The starting design is an antibody Fv set against a DUF2442 domain-containing protein from the Bacteroidota/Chlorobiota group.

Target: MVSITNYYLKGDKKIHFYFSDGTDKTIDFDSFIGDDDLSQPLSDHAYFQKVALYENGRGIYWPNDYDFCPDFLHQYEADEKIMVKDHN

Starting design: VH: EVQLVQSGGDLVQPGGSLRLSCAVSGFTYDYDTMTWVRQAPGRGLEWVSLIRDEENIYYADSVKGRFTISRDNSKNTLYLQMNSLRVEDTAVYYCARSKRRYGDQPLKDYWGQGTLVTVSS VL: DIQMTQSPSALSASVGDRVTITCQASQDIAGLLNWYQQKPGKAPKLLIYDASNLYTGVPSRFSGGGSGTDFTFTISSLQPEDIATYYCHQSFESRRTFGQGTKVELK

Here is the predicted structure of the unmutated complex.
Amino acid sequence: MVSITNYYLKGDKKIHFYFSDGTDKTIDFDSFIGDDDLSQPLSDHAYFQKVALYENGRGIYWPNDYDFCPDFLHQYEADEKIMVKDHN
Amino acid sequence: EVQLVQSGGDLVQPGGSLRLSCAVSGFTYDYDTMTWVRQAPGRGLEWVSLIRDEENIYYADSVKGRFTISRDNSKNTLYLQMNSLRVEDTAVYYCARSKRRYGDQPLKDYWGQGTLVTVSS
Amino acid sequence: DIQMTQSPSALSASVGDRVTITCQASQDIAGLLNWYQQKPGKAPKLLIYDASNLYTGVPSRFSGGGSGTDFTFTISSLQPEDIATYYCHQSFESRRTFGQGTKVELK
Repeated sequence: MVSITNYYLKGDKKIHFYFSDGTDKTIDFDSFIGDDDLSQPLSDHAYFQKVALYENGRGIYWPNDYDFCPDFLHQYEADEKIMVKDHN
Repeated sequence: EVQLVQSGGDLVQPGGSLRLSCAVSGFTYDYDTMTWVRQAPGRGLEWVSLIRDEENIYYADSVKGRFTISRDNSKNTLYLQMNSLRVEDTAVYYCARSKRRYGDQPLKDYWGQGTLVTVSS
Repeated sequence: DIQMTQSPSALSASVGDRVTITCQASQDIAGLLNWYQQKPGKAPKLLIYDASNLYTGVPSRFSGGGSGTDFTFTISSLQPEDIATYYCHQSFESRRTFGQGTKVELK
């Protein structure tokens, strides 16, 4: 299990994370913003900037309690190479 | 199963102090959002305070500077320290807990049974 | 703070009637609007969360809708056990707020 030791906003819905195992990465949260009511407020830039870190780096959260655990963020890989099967 | 068991309600005089407790049983994370909500006799629900952690604490304007929310994670207990009590603080006080996480199950919403605080001369 | 305005403040209806309550937010809260039921001497119970989602164990006669600033709560066929006060509640920002409540009574 990892924790988040620090983070900063990089703009354009991107957050850079530092983890307790010494790794770091940038995650683009645009892929998590969908049509659902929980994630939709993050489409507003001012709301997105309200992100905060739990004590002991146990996750990040927004005012509506939408949150992400450190292990998920640590293991997350951007899906740029997800091959959507062409039905053409 | 999660239960919120409240204690600490009493009759106090104006200007007095009281500490309410809300003990949480069952599994919980240290940073679950917890709130205090009050209801004066014959009146509606009024949000009082919210805590996620020591750096994320919010108060209604009507209680700011007089009430302090805190959490002792080693005892799994939420507190509301109420100082400089006024007659208008007379209410049933509820604690509540909710939690969501990306990829988690549907929202879980838990409320304590309520505790009466009476502020009267 | 985000002000929540419910309408009506009270209503009377018969068993089997369709009941509709509205809630208006003073600013756009997306769909982060919840509905609570409260009976005298009891803690509030969550019925609907995030505008339209039925909370676990809540009968399907309860429903909600809307987004942005205008929201509705509906009981499709009023039952005697539905006599209560209903509150809307926003969870869009950390300073949560409730509507003033709607008392539902039997005619």

All structures and outcomes here are computed, with a model's interface score standing in for measured binding. Binder residues carry H: (heavy) or L: (light), and target residues have no prefix. Numbering is sequential along each chain.

Target Asp65 forms salt bridges with H:Arg52 and L:Arg96 and a hydrogen bond with H:Thr33. In CDR-H3, H:Lys99 and H:Arg101 pair with Asp67, while H:Tyr102 lies among Phe32, Tyr66, Phe68 and Phe72. CDR-H2 faces Glu55 and Tyr61, and the light chain covers Leu38, Pro41 and Tyr47. Each round modifies the incumbent, the best design so far.

## Round 1: H:Thr33 and L:Ser94

With H:T33L + L:S94I, computed binding goes down. H:Thr33 in CDR-H1 hydrogen-bonds to Asp65, which a leucine side chain cannot do, and L:Ser94 in CDR-L3 only grazes Pro63. The variant cannot be placed reliably, so its contacts are unknown, and neither swap can be singled out.

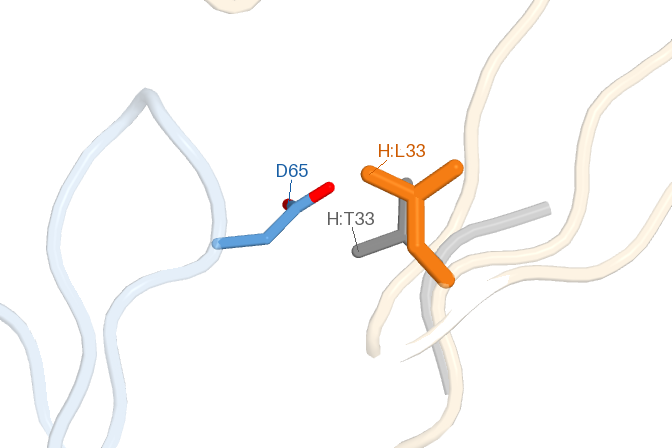
H:T33L beside target Asp65, with the old side chain gray, the new one orange and the target blue. Only one of the repeated predictions is pictured each time, with dashes for its possible hydrogen bonds; the text counts only contacts that most of the models share.

## Round 2: H:Arg52 and H:Arg100

H:R52V + H:R100V is inferior by the score. H:Arg52 in CDR-H2 pairs with Asp65, hydrogen-bonds to the Pro63 backbone and rests on Tyr61; H:Arg100 in CDR-H3 meets Leu38. Valine lacks arginine's charge and reach, a plausible cause, though the new pose is uncertain and the swaps come together.

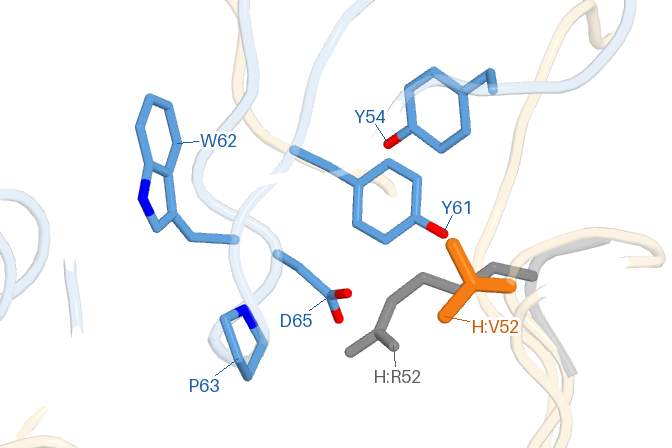
H:R52V, overlaid on the earlier pose, with target Tyr61, Pro63 and Asp65.

## Round 3: H:Tyr31 and H:Glu54

With H:Y31R + H:E54S, computed binding goes up, and the variant becomes the incumbent. In CDR-H1, H:Arg31 lies against Tyr54 and Arg58, as the tyrosine does. In CDR-H2, H:Glu54 holds a negative charge near target Glu55, whereas serine hydrogen-bonds to it through backbone and side chain.

Trading repulsion for hydrogen bonding is a likely benefit, but neither swap is tested alone. Meanwhile, H:Asp53 now sits close to the like charge of Glu55, and H:Arg101 loses contact with Cys69 and the Arg58 backbone.

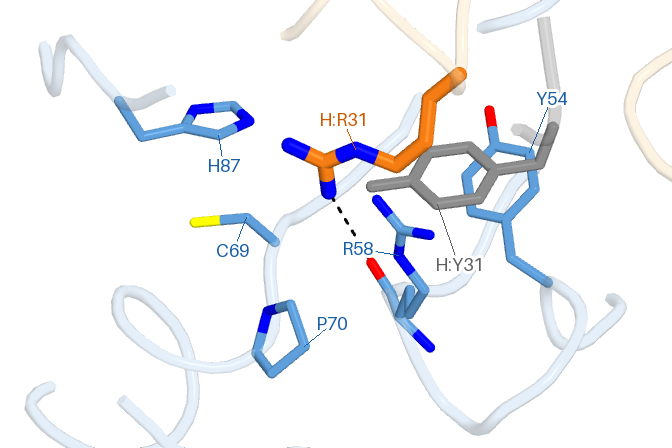
H:Y31R near target Tyr54, Arg58 and Cys69.

## Round 4: L:Ser94

L:S94W is predicted to be severely damaging. The small serine just brushes Pro63, and with tryptophan the model finds no dependable arrangement. The indole ring may be too bulky for this spot.

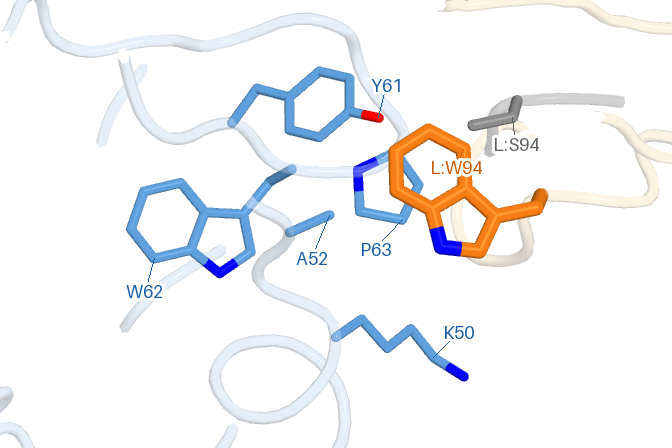
L:S94W near target Tyr61, Trp62 and Pro63.

## Round 5: L:Arg96

L:R96Y sends computed binding down. This CDR-L3 arginine forms a salt bridge with Asp65 and a hydrogen bond to the Pro63 backbone. Tyrosine keeps neither and hardly reaches Asp65, suggesting that the site needs a positively charged donor.

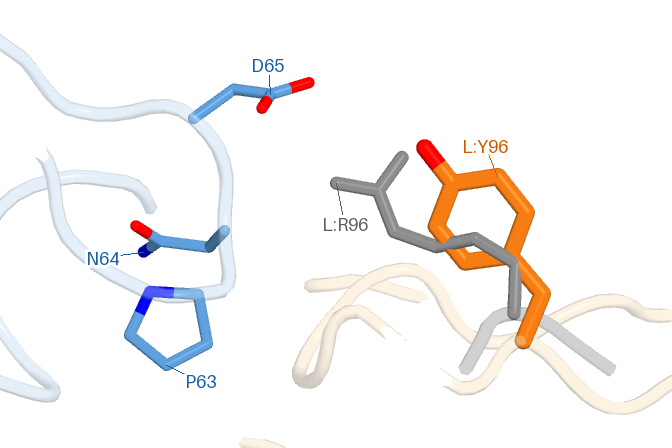
L:R96Y with target Pro63, Asn64 and Asp65.

## Round 6: H:Arg31 and H:Thr33

H:R31D + H:T33I is predicted to be damaging. H:Arg31 lies along Tyr54 and Arg58, but the shorter aspartate only skims Arg58, despite their opposite charges. H:Ile33 sits against Asp65 without threonine's hydrogen bond. Either loss could be responsible.

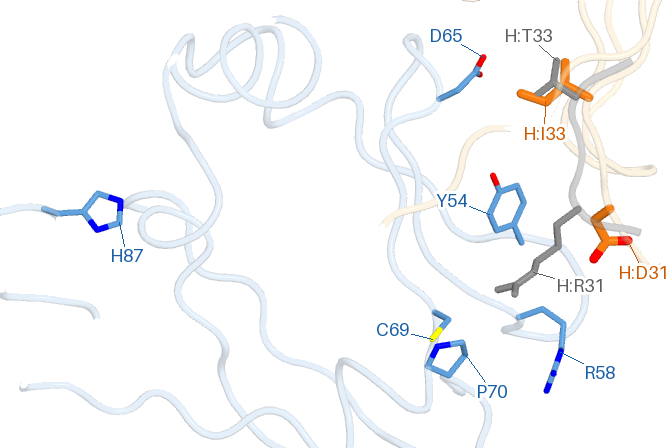
H:R31D + H:T33I with target Tyr54, Arg58 and Asp65.

## Round 7: H:Gly103

H:G103Y is predicted to be tolerated, with about the same computed binding, and the incumbent stays. Neither glycine nor tyrosine makes a lasting target contact at this CDR-H3 position, so the added ring appears to contribute little.

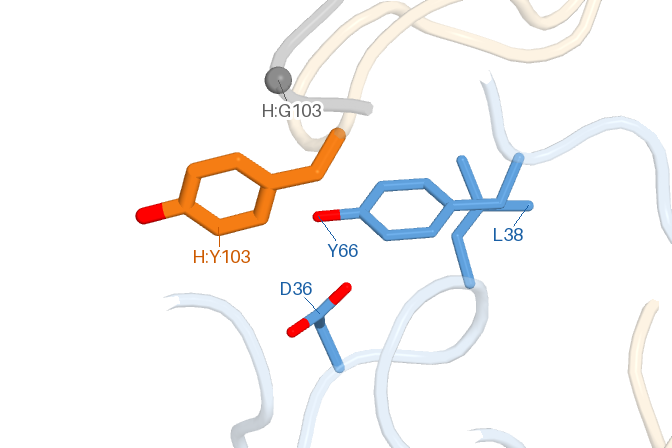
H:G103Y, with the old binder overlaid on the new pose, near target Asp36, Leu38 and Tyr66.

## Round 8: L:Phe92

L:F92Y is superior by the score and is carried forward. Both versions of this CDR-L3 residue lie against Pro41 and Tyr47, with a backbone hydrogen bond to Tyr47. The added hydroxyl has no identified partner, so the contacts leave the gain unexplained.

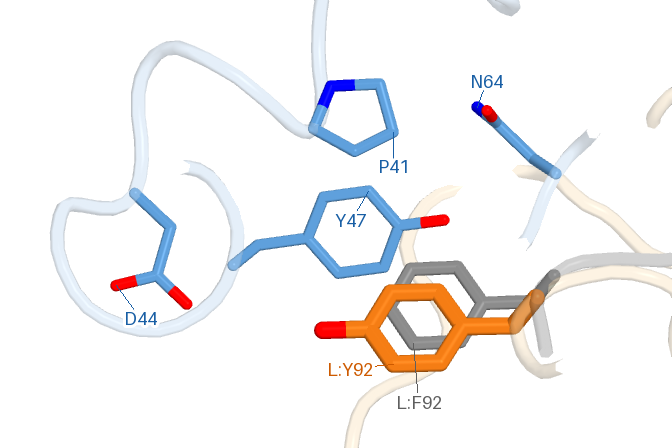
L:F92Y with target Pro41, Asp44 and Tyr47.

## Round 9: H:Ser54

With H:S54G, computed binding goes down sharply. Glycine keeps the backbone hydrogen bond to Glu55 but loses the one from serine's hydroxyl. Nearby, H:Glu55 loses contact with target Glu55, and H:Asn56 gives up its bond to the Leu53 backbone. The missing hydroxyl and a more flexible loop may both contribute.

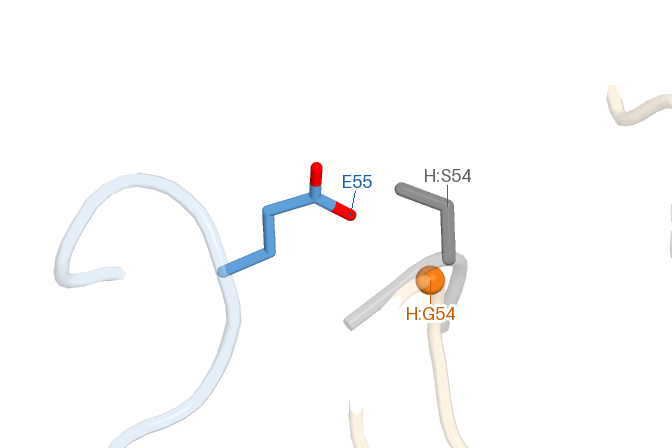
H:S54G beside target Glu55.

## Round 10: H:Tyr58

By the score, H:Y58H is inferior to the incumbent. The CDR-H2 tyrosine hydrogen-bonds to Tyr61, while histidine has no stable contact, probably because it is shorter. H:Asn56 also loses its bond to the Leu53 backbone. Added packing of H:Tyr102 against Phe32 and Phe72 does not compensate.

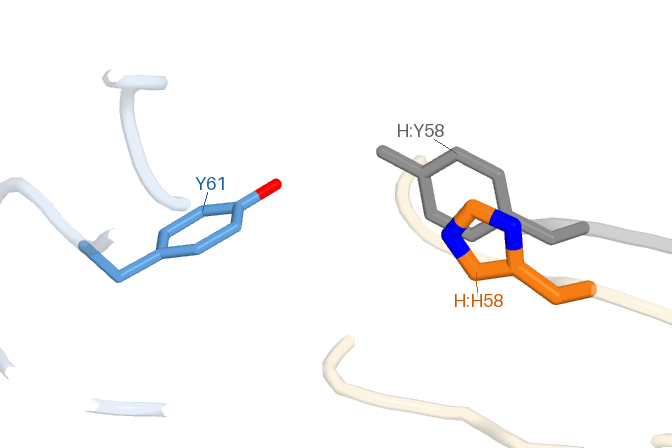
H:Y58H beside target Tyr61.

## Round 11: H:Asn56 and L:Ser94

H:N56D + L:S94G is predicted to be strongly damaging. H:Asp56 keeps asparagine's contacts with Tyr61 but loses the hydrogen bond to the Leu53 backbone, as expected when an amide donor is removed. L:Gly94, like serine, scarcely meets Pro63.

Elsewhere, H:Asp53 loses its bond and packing with Glu55, and H:Arg52 leaves Tyr54, although H:Thr33 and H:Tyr102 gain contacts. A disturbed CDR-H2 is plausible, but the glycine may also matter.

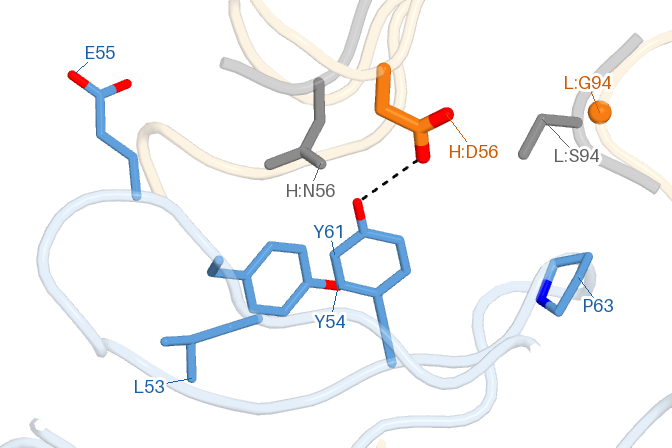
H:N56D + L:S94G with target Leu53, Glu55, Tyr61 and Pro63.

## Round 12: H:Asp53

H:D53N is far inferior by the score. The CDR-H2 aspartate rests against Glu55 and hydrogen-bonds to its backbone, despite their like charges. Asparagine would remove that repulsion, yet it yields no trustworthy pose. Perhaps the carboxylate helps shape the loop; a nearby like charge is evidently not enough reason to replace a residue.

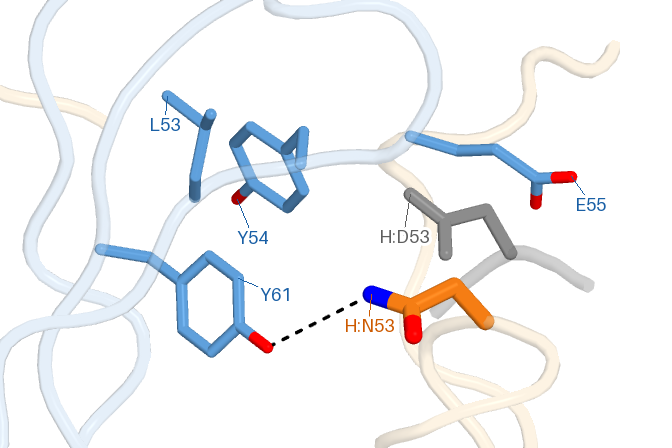
H:D53N near target Leu53, Tyr54 and Glu55.

## Round 13: L:Ser94

With L:S94N, computed binding goes up sharply, giving a new incumbent. Asparagine settles against Pro63, which serine only grazes. H:Thr33 gains packing with Asp65, and H:Arg100 gains contact with Tyr66 and a hydrogen bond to the Asn64 backbone. In exchange, L:Leu32 leaves Asp37, and L:Tyr92 loses its backbone bond to Tyr47. A modestly larger polar side chain seems to fill the space without tryptophan's bulk.

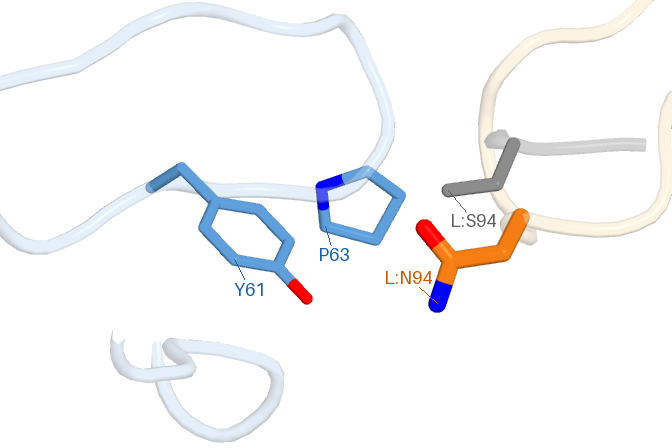
L:S94N with target Tyr61 and Pro63.

## Round 14: H:Thr33

On its own, H:T33L is predicted to be highly damaging. Threonine both touches and hydrogen-bonds to Asp65, whereas leucine makes only glancing contact. H:Arg100 also loses its bonds to the Asn64 and Asp67 backbones, and H:Arg101 its packing with Asp67. A larger, nonpolar group beside Asp65 apparently unsettles CDR-H3 as well.

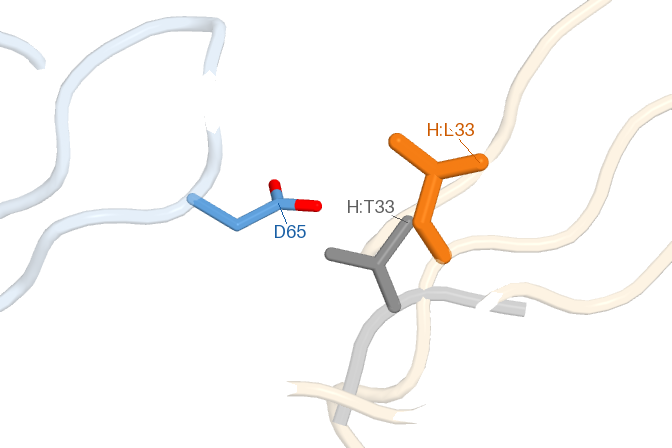
H:T33L beside target Asp65.

## Round 15: L:Tyr49 and L:Asn94

L:Y49V + L:N94L drives computed binding far down. In the incumbent, framework residue L:Tyr49 covers Asp37 and Leu38, and L:Asn94 meets Pro63. The variant's placement is too uncertain to read. Valine's short reach or the loss of the polar amide could each explain the fall.

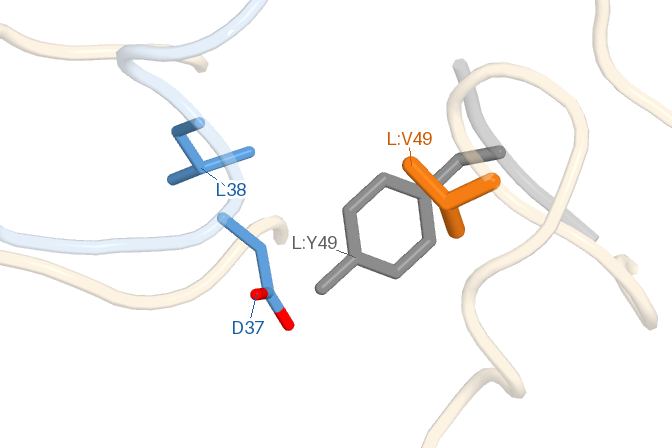
L:Y49V, overlaid on the earlier pose, with target Asp37 and Leu38.

## The resulting design

The best design is that of round 13. It carries H:Y31R + H:E54S + L:F92Y + L:S94N, has a confidently modelled interface, and is far superior to the start by the score.

Final design: VH: EVQLVQSGGDLVQPGGSLRLSCAVSGFTYDRDTMTWVRQAPGRGLEWVSLIRDSENIYYADSVKGRFTISRDNSKNTLYLQMNSLRVEDTAVYYCARSKRRYGDQPLKDYWGQGTLVTVSS VL: DIQMTQSPSALSASVGDRVTITCQASQDIAGLLNWYQQKPGKAPKLLIYDASNLYTGVPSRFSGGGSGTDFTFTISSLQPEDIATYYCHQSYENRRTFGQGTKVELK

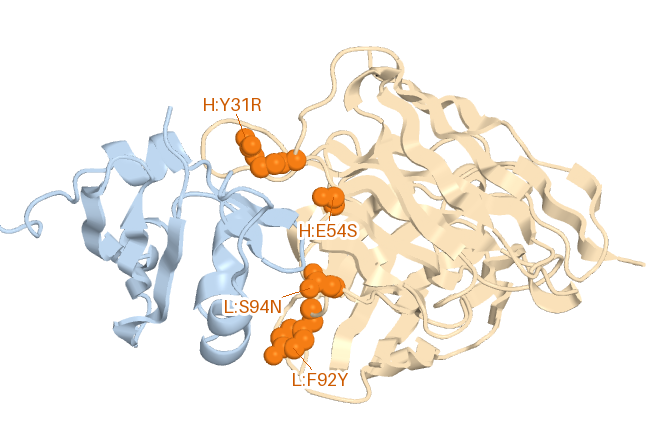
The final complex, with the target pale blue, the binder pale orange and the side chains changed from the start as orange spheres.

## What this target wants

The predictions favor charged and polar partners around Asp65: a small hydroxyl at H:Thr33 and positive charge at L:Arg96. H:Arg52 joins them, though it is changed only in a pair. Beside Pro63, they prefer the medium-sized amide of L:Asn94.

Along Leu53, Glu55 and Tyr61, they favor the hydrogen-bonding set of H:Asp53, H:Ser54, H:Asn56 and H:Tyr58. In the final model, H:Arg100 and H:Arg101 engage Asp67, and the long side chain of H:Arg31 lies against Arg58. Tyrosines supply much of the packing: H:Tyr102 in the aromatic patch, L:Tyr49 on Asp37 and Leu38, and L:Tyr92 on Tyr47 and Lys50.

The predictions disfavor leucine at H:33, great bulk at L:94, removing the charge of H:Asp53 or L:Arg96, and shortening the CDR-H2 side chains that hydrogen-bond to the target. Aliphatic residues at L:94 also look unpromising, although they appear only alongside other swaps.